How does an antibody grip a surface where acidic side chains lie among aromatic and aliphatic ones? Burying nonpolar groups is generally favorable, but taking water from a carboxylate is costly unless a polar partner replaces it. This site on a YceI family protein from Betaproteobacteria poses that problem. All structures and outcomes here are computed predictions, and none is measured in an experiment.

Target sequence: MGALRYGLAGLLLSAGLAAQAQTVDLAKSQLKFTFKQEEVPVEGQFRKFAAQVSFDPAKPEAGKAEVSVELSSVDGGSPDATGELGKKSWFDSAHFPQAKFSASGFKALGGGKFQAPGKLSLKGKTLPVTVTFTSKPEGKGLLLTGSTTVNRLAFAVGDGVWADTDSVADAVQVQFKLLVNP

Starting antibody Fv: VH: QVQLQQSGPRLVRPSQTLSLTCAISGDSIKRGLIFWSWIRQSPSRGLEWLGRTLKSGKWDNDYAVSVKSRITVNPDTSRNQFTLQLNSVTPEDTALYYCARSRLDFGRIHASRFDYWGQGTLVTVSS VL: QSALTQPASVSGSPGQSITISCTGTSSLVEYFDYVNWYQQHPDKAPKVLLYEVSKRPSGVSSRFSGSKSGNTASLTISGLQAEDQADYHCSSYASDNTQVFGGGTKLTVL

This is the structural model for those sequences.
């Protein structure tokens, strides 16, 4: 009697775990950033990143995200910008090849908006970063569109001659779209 | 409007120090990512960049190899100006001297242009 | 001799097009868009005419255009006018982060 129920419960738990796997469609996903030099925007994007996202809008507290960015894949909009972003003063991508974001325990803000409190590891430093996003049905999946502001000098990104925040703003707007399929 | 106003003597004797001042209005010498340069022009050499200063926490100076042993560019933040000092001058230093500004733009680090120039000072080096 | 070579002089008649060349190494001209052009009238400071090979600042006539091919950048002035009579200087950025100027070209309008 008890052994039969015990075995059946184990099987149902295994099936439940398999049914919650989600995949990120990176070909339809984007990761971009913008900062300003004396009010002139500089836009860039990362062309290579990996993302693992588990998210149900009805259960945001169970939400999880792991994002890994290849910093050498940055496109700064020109060869000079792309080259500068890889240097020691910026990403130092030869020594710190990846940036990593991890988050769990998402929070509903109402109106289809959510927060993902997390940590960003960049250039050897790990600091708390909270991402705000919206979730929208897209085909059979969810399109997550969001942003956060990162203070670049807290990560020593754009130091040296670039460190003067009156010339190059400390705030960097990070914007993303992630298509998450069941 | 940014304006650069030059002053200084127009006649300097050989072996003395050439000293010129560039006063800035409409901008600040302390603004980051701005190069404040000295350029000279002569019939035999054309335009010749001599050196510059840049505010980057500290003052970061750079000089042309041809004059590096004799040149100093000094910022003066209290007067919003910068100076050229060129030591041990010879008649070959006779030229029209300009101060000029250029920006260090992200993404165009090696393509900055001199967007504002002083009026020029003809300095003659002779006995 | 300058690392950027310009003809010493060029001439043209009003209404014609003329081209001024600026030739250097691959790193000064071909590989990057570092070439700027300055116009200098007599007794005046140089003024930016073109930057990044072909870009015009606000207020510069579209009669001035720039291009490059291989190690040569070119300034073209179309519809030549008397006030175009001036000296023209190209510049680039050397690998040691210094500015390099061409020898200059005197344009005479006949």
């Amino acid at each position: 009697m008890g052994a039969l129920r015990y075995g059946l419960a184990g099987l149902l738990l295994s099936a439940g775990l398999a049914a919650q796997a989600q995949t990120v469609d990176l070909a339809k996903s984007q990761l971009k950033f913008t900062f300003k030099q004396e009010e002139v925007p500089v836009e860039g994007q990362f062309r290579k990143f990996a993302a693992q996202v588990s998210f149900d809008p009805a259960k945001p507290e169970a939400g999880k995200a792991e994002v890994s960015v290849e910093l050498s894949s940055v496109d700064g909009g020109s060869p000079d910008a792309t080259g500068e972003l890889g240097k020691k003063s910026w990403f130092d991508s030869a020594h710190f090849p990846q940036a990593k974001f991890s988050a769990s325990g998402f929070k509903a803000l109402g109106g289809g908006k959510f927060q993902a409190p997390g940590k960003l590891s960049l250039k050897g430093k790990t600091l708390p970063v909270t991402v705000t996003f919206t979730s929208k049905p897209e085909g059979k999946g969810l399109l997550l569109t969001g942003s956060t502001t990162v203070n670049r000098l807290a990560f020593a990104v754009g130091d040296g001659v670039w460190a003067d925040t009156d010339s190059v703003a400390d705030a960097v707007q990070v914007q993303f779209k992630l298509l998450v399929n069941p | 409007q940014v304006q650069l106003q030059q002053s200084g003597p127009r006649l300097v004797r050989p072996s003395q120090t050439l000293s010129l001042t560039c006063a800035i209005s409409g901008d600040s010498i302390k603004r980051g990512l701005i190069f404040w340069s000295w350029i000279r022009q002569s019939p035999s050499r054309g335009l010749e960049w001599l050196g510059r200063t840049l505010k980057s926490g500290k003052w970061d100076n750079d000089y042309a190899v041809s004059v590096k042993s004799r040149i100093t560019v000094n910022p003066d933040t209290s007067r919003n100006q910068f100076t050229l000092q060129l030591n041990s001058v010879t008649p070959e230093d006779t030229a029209l001297y300009y101060c000029a500004r250029s920006r260090l733009d992200f993404g165009r680090i090696h393509a900055s242009r001199f967007d504002y120039w002083g009026q020029g000072t003809l300095v003659t080096v002779s006995s | 001799q300058s690392a950027l070579t310009q003809p010493a002089s060029v001439s043209g008649s009003p209404g014609q097009s003329i081209t001024i060349s600026c030739t250097g190494t691959s790193s000064l001209v071909e590989y990057f868009d570092y070439v700027n052009w300055y116009q200098q009238h007599p007794d005046k400071a140089p003024k930016v005419l073109l930057y990044e090979v072909s870009k015009r600042p606000s207020g510069v006539s579209s009669r001035f255009s720039g291009s490059k091919s291989g190690n040569t950048a070119s300034l073209t002035i179309s519809g030549l006018q008397a006030e175009d009579q001036a000296d023209y200087h190209c510049s680039s950025y050397a690998s040691d982060n210094t500015q390099v100027f061409g020898g200059g070209t005197k344009l005479t309008v006949l």

Numbering runs sequentially along each chain. Antibody residues are marked heavy or light, and unmarked residues belong to the target. A script chooses the mutations and applies them to the best design so far.

## Mutant 1: heavy K30H, R31N and F106Y

In CDR-H1, heavy K30 grazes D164 and heavy R31 forms a salt bridge with E38. Heavy F106, in CDR-H3, nestles among the target's F35, V42, A81, E84, L85, W90 and W162, with a backbone hydrogen bond to Q37.

The mutant is predicted to lose much of its affinity and is dropped. It cannot be placed reliably on the target. A lost salt bridge or a hydroxyl buried in a largely nonpolar pocket could be responsible, but the effects cannot be separated.

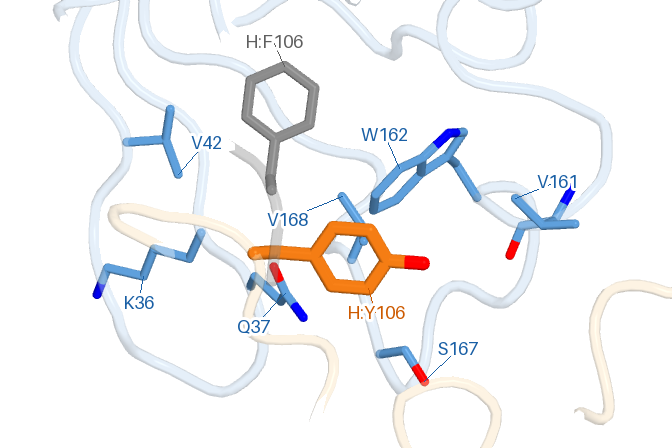
Heavy F106Y overlaid on the earlier pose near Q37, V42 and W162, with the old side chain gray, the new one orange and target residues blue. Throughout, dashed lines are the polar contacts of just the one model drawn; the text goes by what most predictions agree on, which may be fewer bonds.

## Mutant 2: heavy G107Q

Heavy G107, in CDR-H3, makes a backbone hydrogen bond to S78.

Against the starting design, the mutant wins on predicted binding, and the mutation is carried forward. Glutamine keeps the backbone bond and adds a side-chain hydrogen bond to S78, which probably explains the gain.

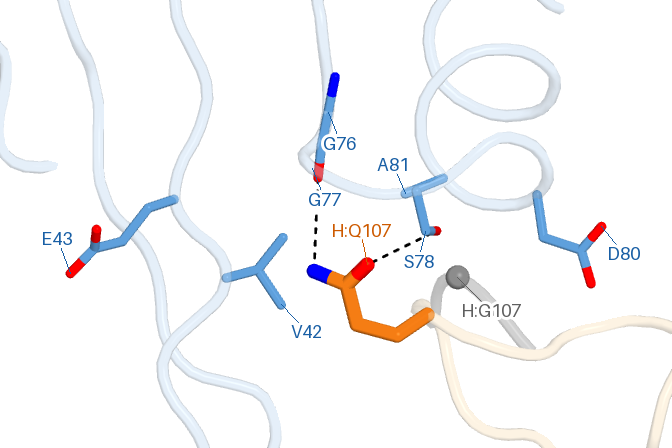
Heavy G107Q near G76, G77 and S78.

## Mutant 3: heavy F106R

Arginine replaces the phenyl ring that lies against V42, L85, W90 and their neighbors.

Set against the best design so far, this is a far weaker predicted binder, and it is discarded. No dependable bound structure emerges. Although E84 is nearby, the pocket is mostly hydrophobic and probably accommodates a long, charged side chain poorly.

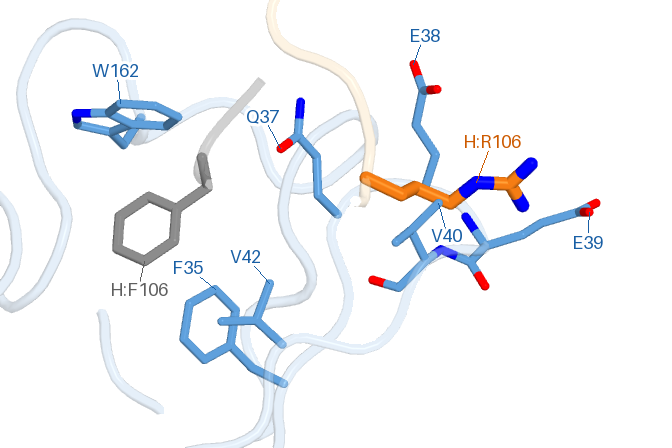
Heavy F106R overlaid on the earlier pose near the target's F35, Q37 and E38.

## Mutant 4: heavy F106S

The same pocket-filling ring gives way to a small, polar serine.

Computed binding is much worse than that of the best design so far, so phenylalanine stays. The binding mode is uncertain, but serine presumably leaves most of the pocket empty.

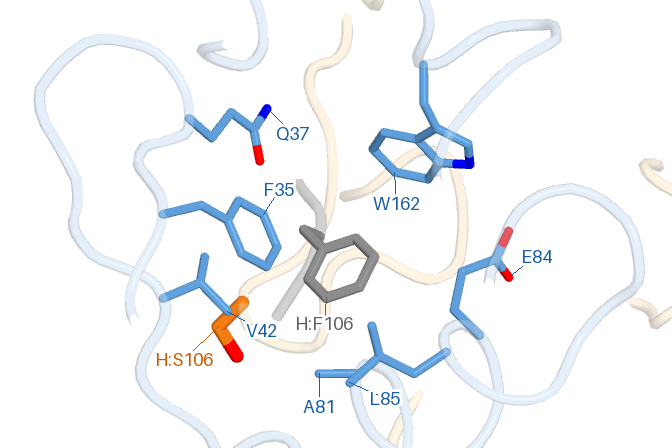
Heavy F106S overlaid on the earlier pose near V42, L85 and W162.

## Mutant 5: heavy S56W, heavy I109F and light Y34N

Heavy S56, in CDR-H2, rests against V161. Heavy I109, in CDR-H3, lies against D80, E84 and W162, with a backbone hydrogen bond to D80. Light Y34, in CDR-L1, only brushes D80.

Considered together, these mutations are expected to worsen binding greatly, and none is kept. The complex is not modelled with confidence. The larger aromatic groups may crowd the interface, though no single mutation can be blamed.

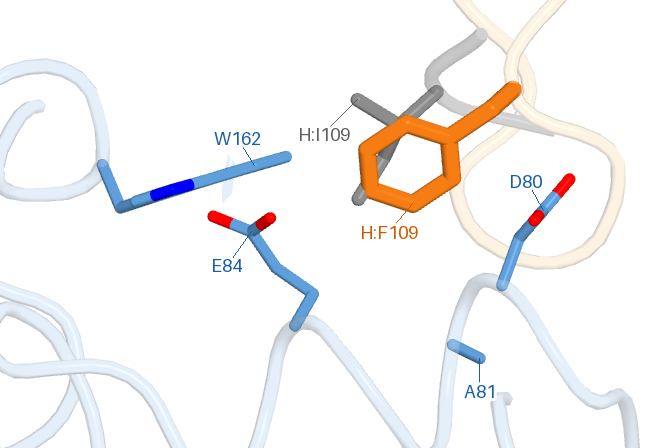
Heavy I109F near D80, E84 and W162.

## Mutant 6: heavy G32R, D60Y and F106H

Heavy G32, in CDR-H1, lightly contacts D164 and S167, and heavy D60, in CDR-H2, just reaches V161. Heavy F106 occupies the pocket.

The predicted comparison with the best design so far comes out far worse, and the mutant is set aside. There is no trustworthy pose to inspect. Histidine, smaller and more polar than phenylalanine, may suit the pocket poorly, but the other mutations could contribute.

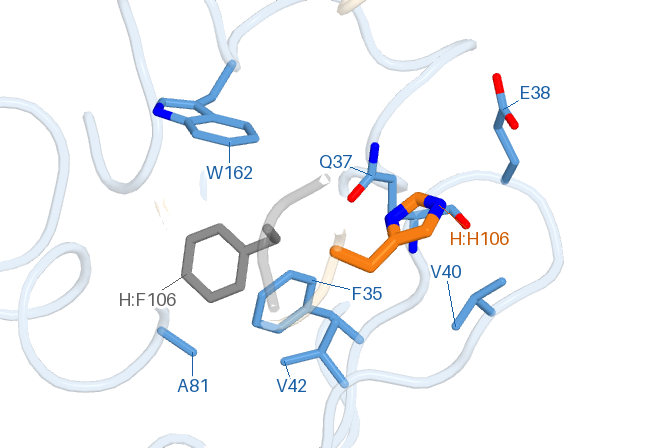
Heavy F106H overlaid on the earlier pose near V42, A81 and W162.

## Mutant 7: heavy R103E

Heavy R103, in CDR-H3, forms a salt bridge with E38, and this mutation reverses its charge.

The mutant loses a great deal of predicted affinity, so arginine remains. The glutamate finds no lasting partner on the target. The likely cause is the broken salt bridge, perhaps compounded by repulsion from E38.

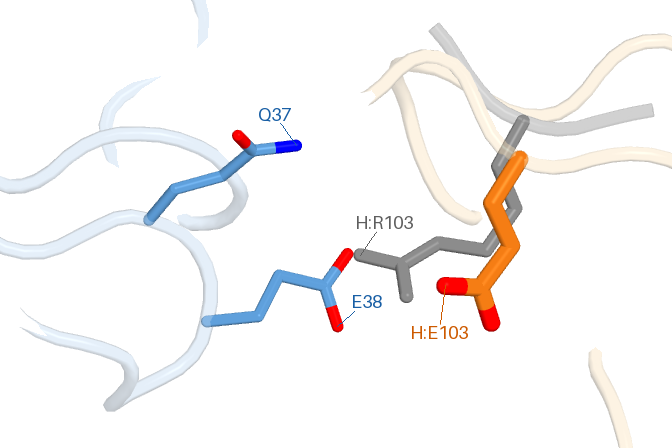
Heavy R103E near Q37 and E38.

## Mutant 8: heavy R103I, I109D and A111L

All three positions lie in CDR-H3. Heavy R103 pairs with E38, heavy I109 contacts D80, E84 and W162, and heavy A111 skims D80.

Against the best design so far, this mutant loses heavily on modelled binding and is dropped. Its placement is unresolved. Removing a positive charge near E38 while adding a negative one beside D80 and E84 is plausibly unfavorable, though each mutation's share is unknown.

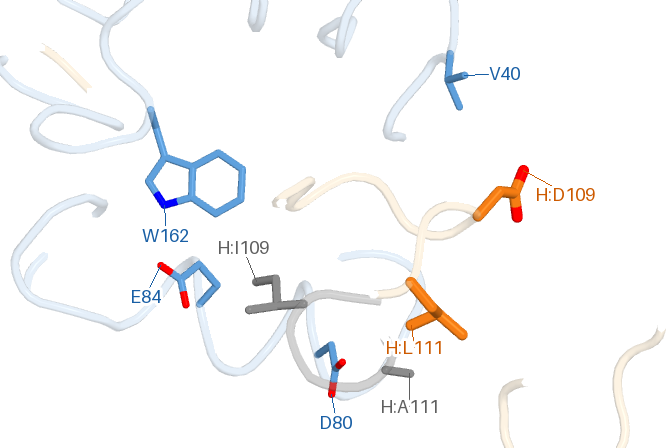
Heavy I109D and heavy A111L overlaid on the earlier pose near D80, E84 and W162.

## Mutant 9: heavy I109R

A positive charge now replaces the isoleucine beside D80, E84 and W162.

The mutant is predicted to be a much weaker binder than the best design so far, and it is not kept. No convincing pose is found. Despite the neighboring acids, compact nonpolar packing seems to matter more here than complementary charge.

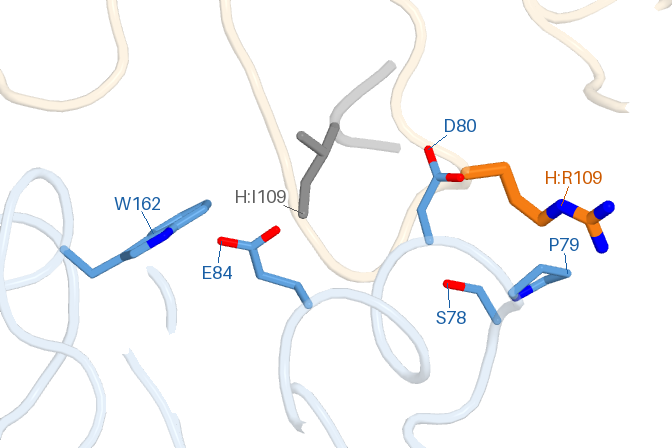
Heavy I109R overlaid on the earlier pose near D80, E84 and W162.

## Mutant 10: heavy L54I

Heavy L54, in CDR-H2, leans on V161. Isoleucine moves the branch point closer to the backbone.

Predicted binding is better than that of the best design so far, and the mutation is adopted. Heavy I54 still touches V161, so the contacts do not explain the gain. A subtly better fit is possible.

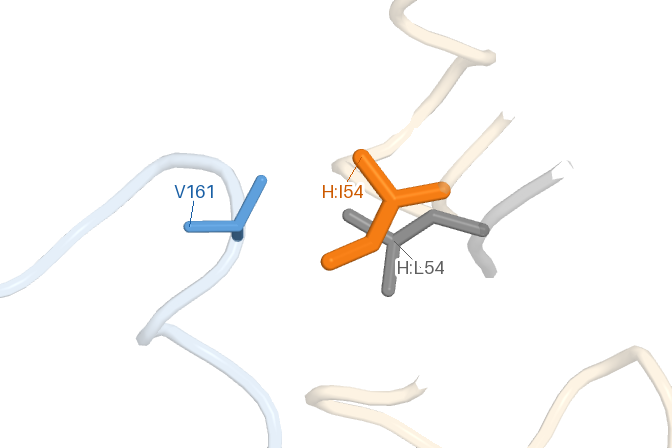
Heavy L54I beside V161.

## Mutant 11: heavy L33M, L104H and F106N

Heavy L33, in CDR-H1, sits against Q37, W162 and S167. Heavy L104, in CDR-H3, also touches W162 and makes a backbone hydrogen bond to Q37, while heavy F106 fills the pocket.

Taken together, the mutations are expected to weaken binding sharply, and all are discarded. The bound arrangement is uncertain. All three original residues touch W162, so disrupted packing around that ring is a reasonable guess.

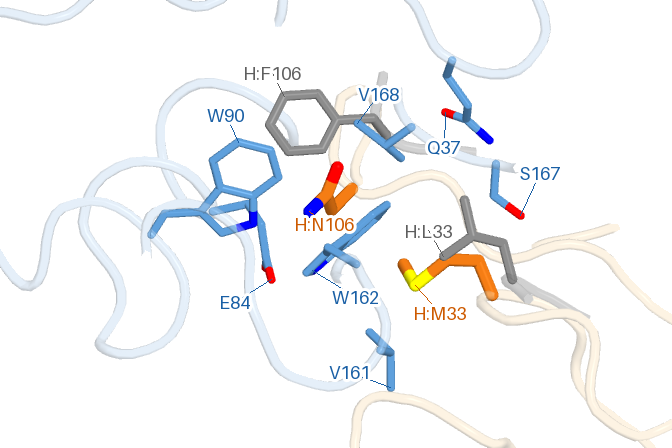
Heavy F106N and heavy L33M overlaid on the earlier pose near Q37, W90 and W162.

## Mutant 12: heavy F35Y, G57R and D60E

Neither heavy F35, in CDR-H1, nor heavy G57, in CDR-H2, touches the target consistently. Heavy D60 makes glancing contact with V161.

The computed comparison favors this mutant, which becomes the best design so far. Heavy R57 lies against D159 and forms a salt bridge with it, heavy E60 grazes G160 and V161, and heavy Y35 still has no stable contact. Elsewhere, heavy S56 gains hydrogen bonds to the backbone of G160 and V161, and heavy H110 gains one to D80. The salt bridge is an attractive explanation, but heavy G57R is not tested alone.

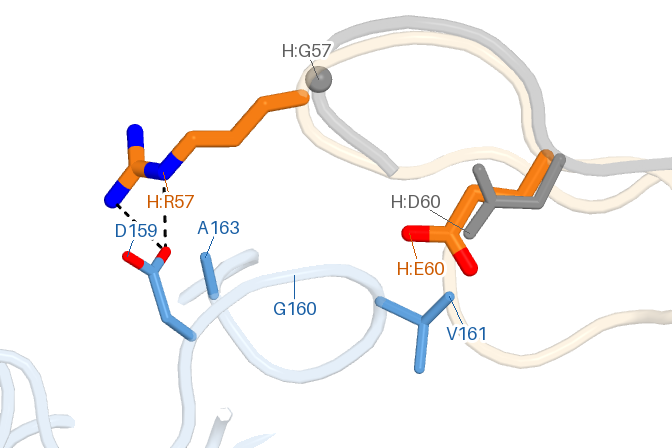
Heavy G57R and heavy D60E near D159, G160 and V161.

## Mutant 13: heavy L33N, H110N and A111K

Heavy L33 contacts Q37, W162 and S167. Heavy H110, in CDR-H3, presses against D80 and hydrogen-bonds to it through backbone and side chain, while heavy A111 scarcely reaches it.

The mutant suffers a large loss of predicted affinity and is rejected. Heavy N33 still touches W162 and S167 and hydrogen-bonds to the backbone of V161, but heavy N110 lets go of D80, and heavy K111 merely brushes it. Heavy Q107 also loses hydrogen bonds to S78 and the backbone of G76. These losses apparently outweigh new contacts from heavy G32 to S167 and heavy L104 to V161, though no one mutation can be singled out.

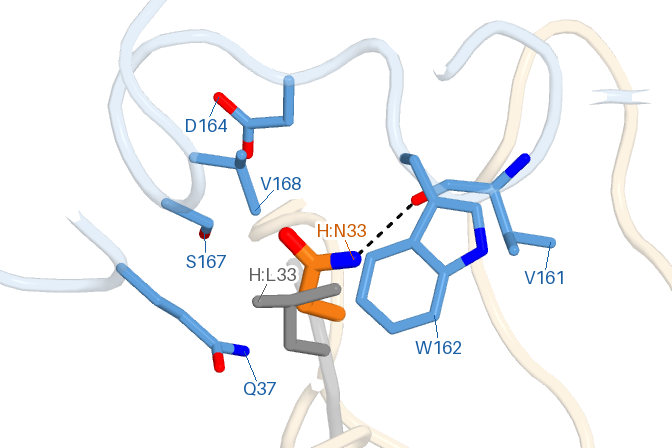
Heavy L33N near Q37, V161, W162 and S167.

## Mutant 14: heavy I109G

Glycine removes the side chain that rests on D80, E84 and W162.

Against the best design so far, the mutant loses by a wide margin on predicted binding, so isoleucine stays. Heavy G109 hardly contacts D80, and neighboring heavy H110 loses its hold on that residue, although heavy L104 gains contact with V161. Isoleucine probably both packs against the target and steadies the loop.

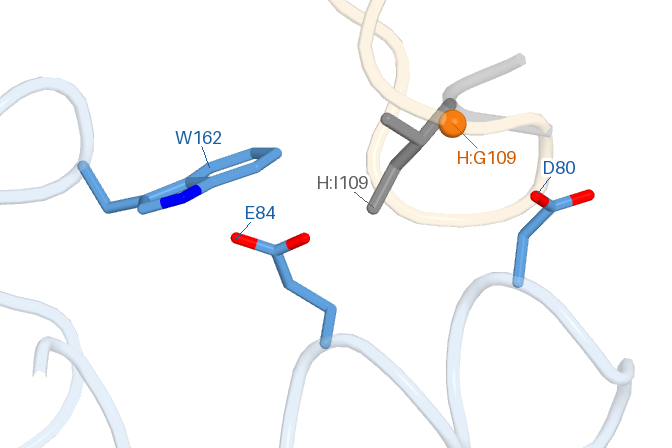
Heavy I109G near D80, E84 and W162.

## What this target wants

The best design overall is mutant 12, which carries heavy F35Y, L54I, G57R, D60E and G107Q. It is predicted to bind far better than the start, with a confidently modelled interface.

Final sequence: VH: QVQLQQSGPRLVRPSQTLSLTCAISGDSIKRGLIYWSWIRQSPSRGLEWLGRTIKSRKWENDYAVSVKSRITVNPDTSRNQFTLQLNSVTPEDTALYYCARSRLDFQRIHASRFDYWGQGTLVTVSS VL: QSALTQPASVSGSPGQSITISCTGTSSLVEYFDYVNWYQQHPDKAPKVLLYEVSKRPSGVSSRFSGSKSGNTASLTISGLQAEDQADYHCSSYASDNTQVFGGGTKLTVL

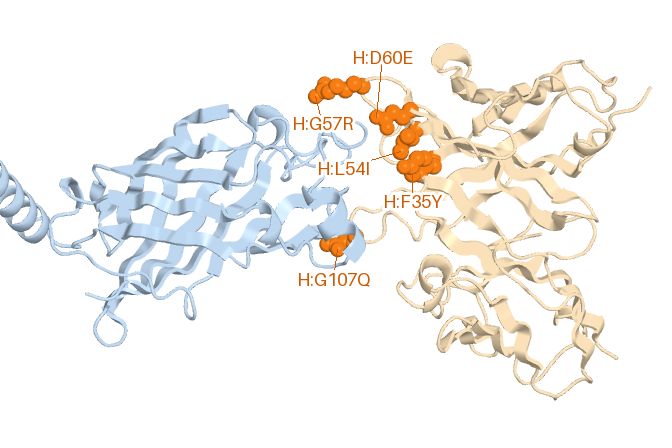
The final complex, with the target pale blue, the antibody pale orange and side chains that differ from the start as orange spheres.

The predictions favor a hydrophobic core built on CDR-H3, with phenylalanine at heavy 106 in the pocket and isoleucine at heavy 109 against W162. Leucines at heavy 33 and 104 add to this packing, although neither is tested alone.

Around that core, they favor arginine at heavy 103 for E38, glutamine at heavy 107 for S78, and isoleucine over leucine at heavy 54 for V161. Less direct evidence supports polar partners at the rim: heavy R31 for E38, heavy R57 for D159, heavy S56 for the G160 and V161 backbone, and heavy H110 and light Y34 for D80.

They disfavor charged or small polar residues at heavy 106, arginine or glycine at heavy 109, and an acid facing E38. Positive charge appears useful where it reaches a carboxylate without displacing nonpolar packing.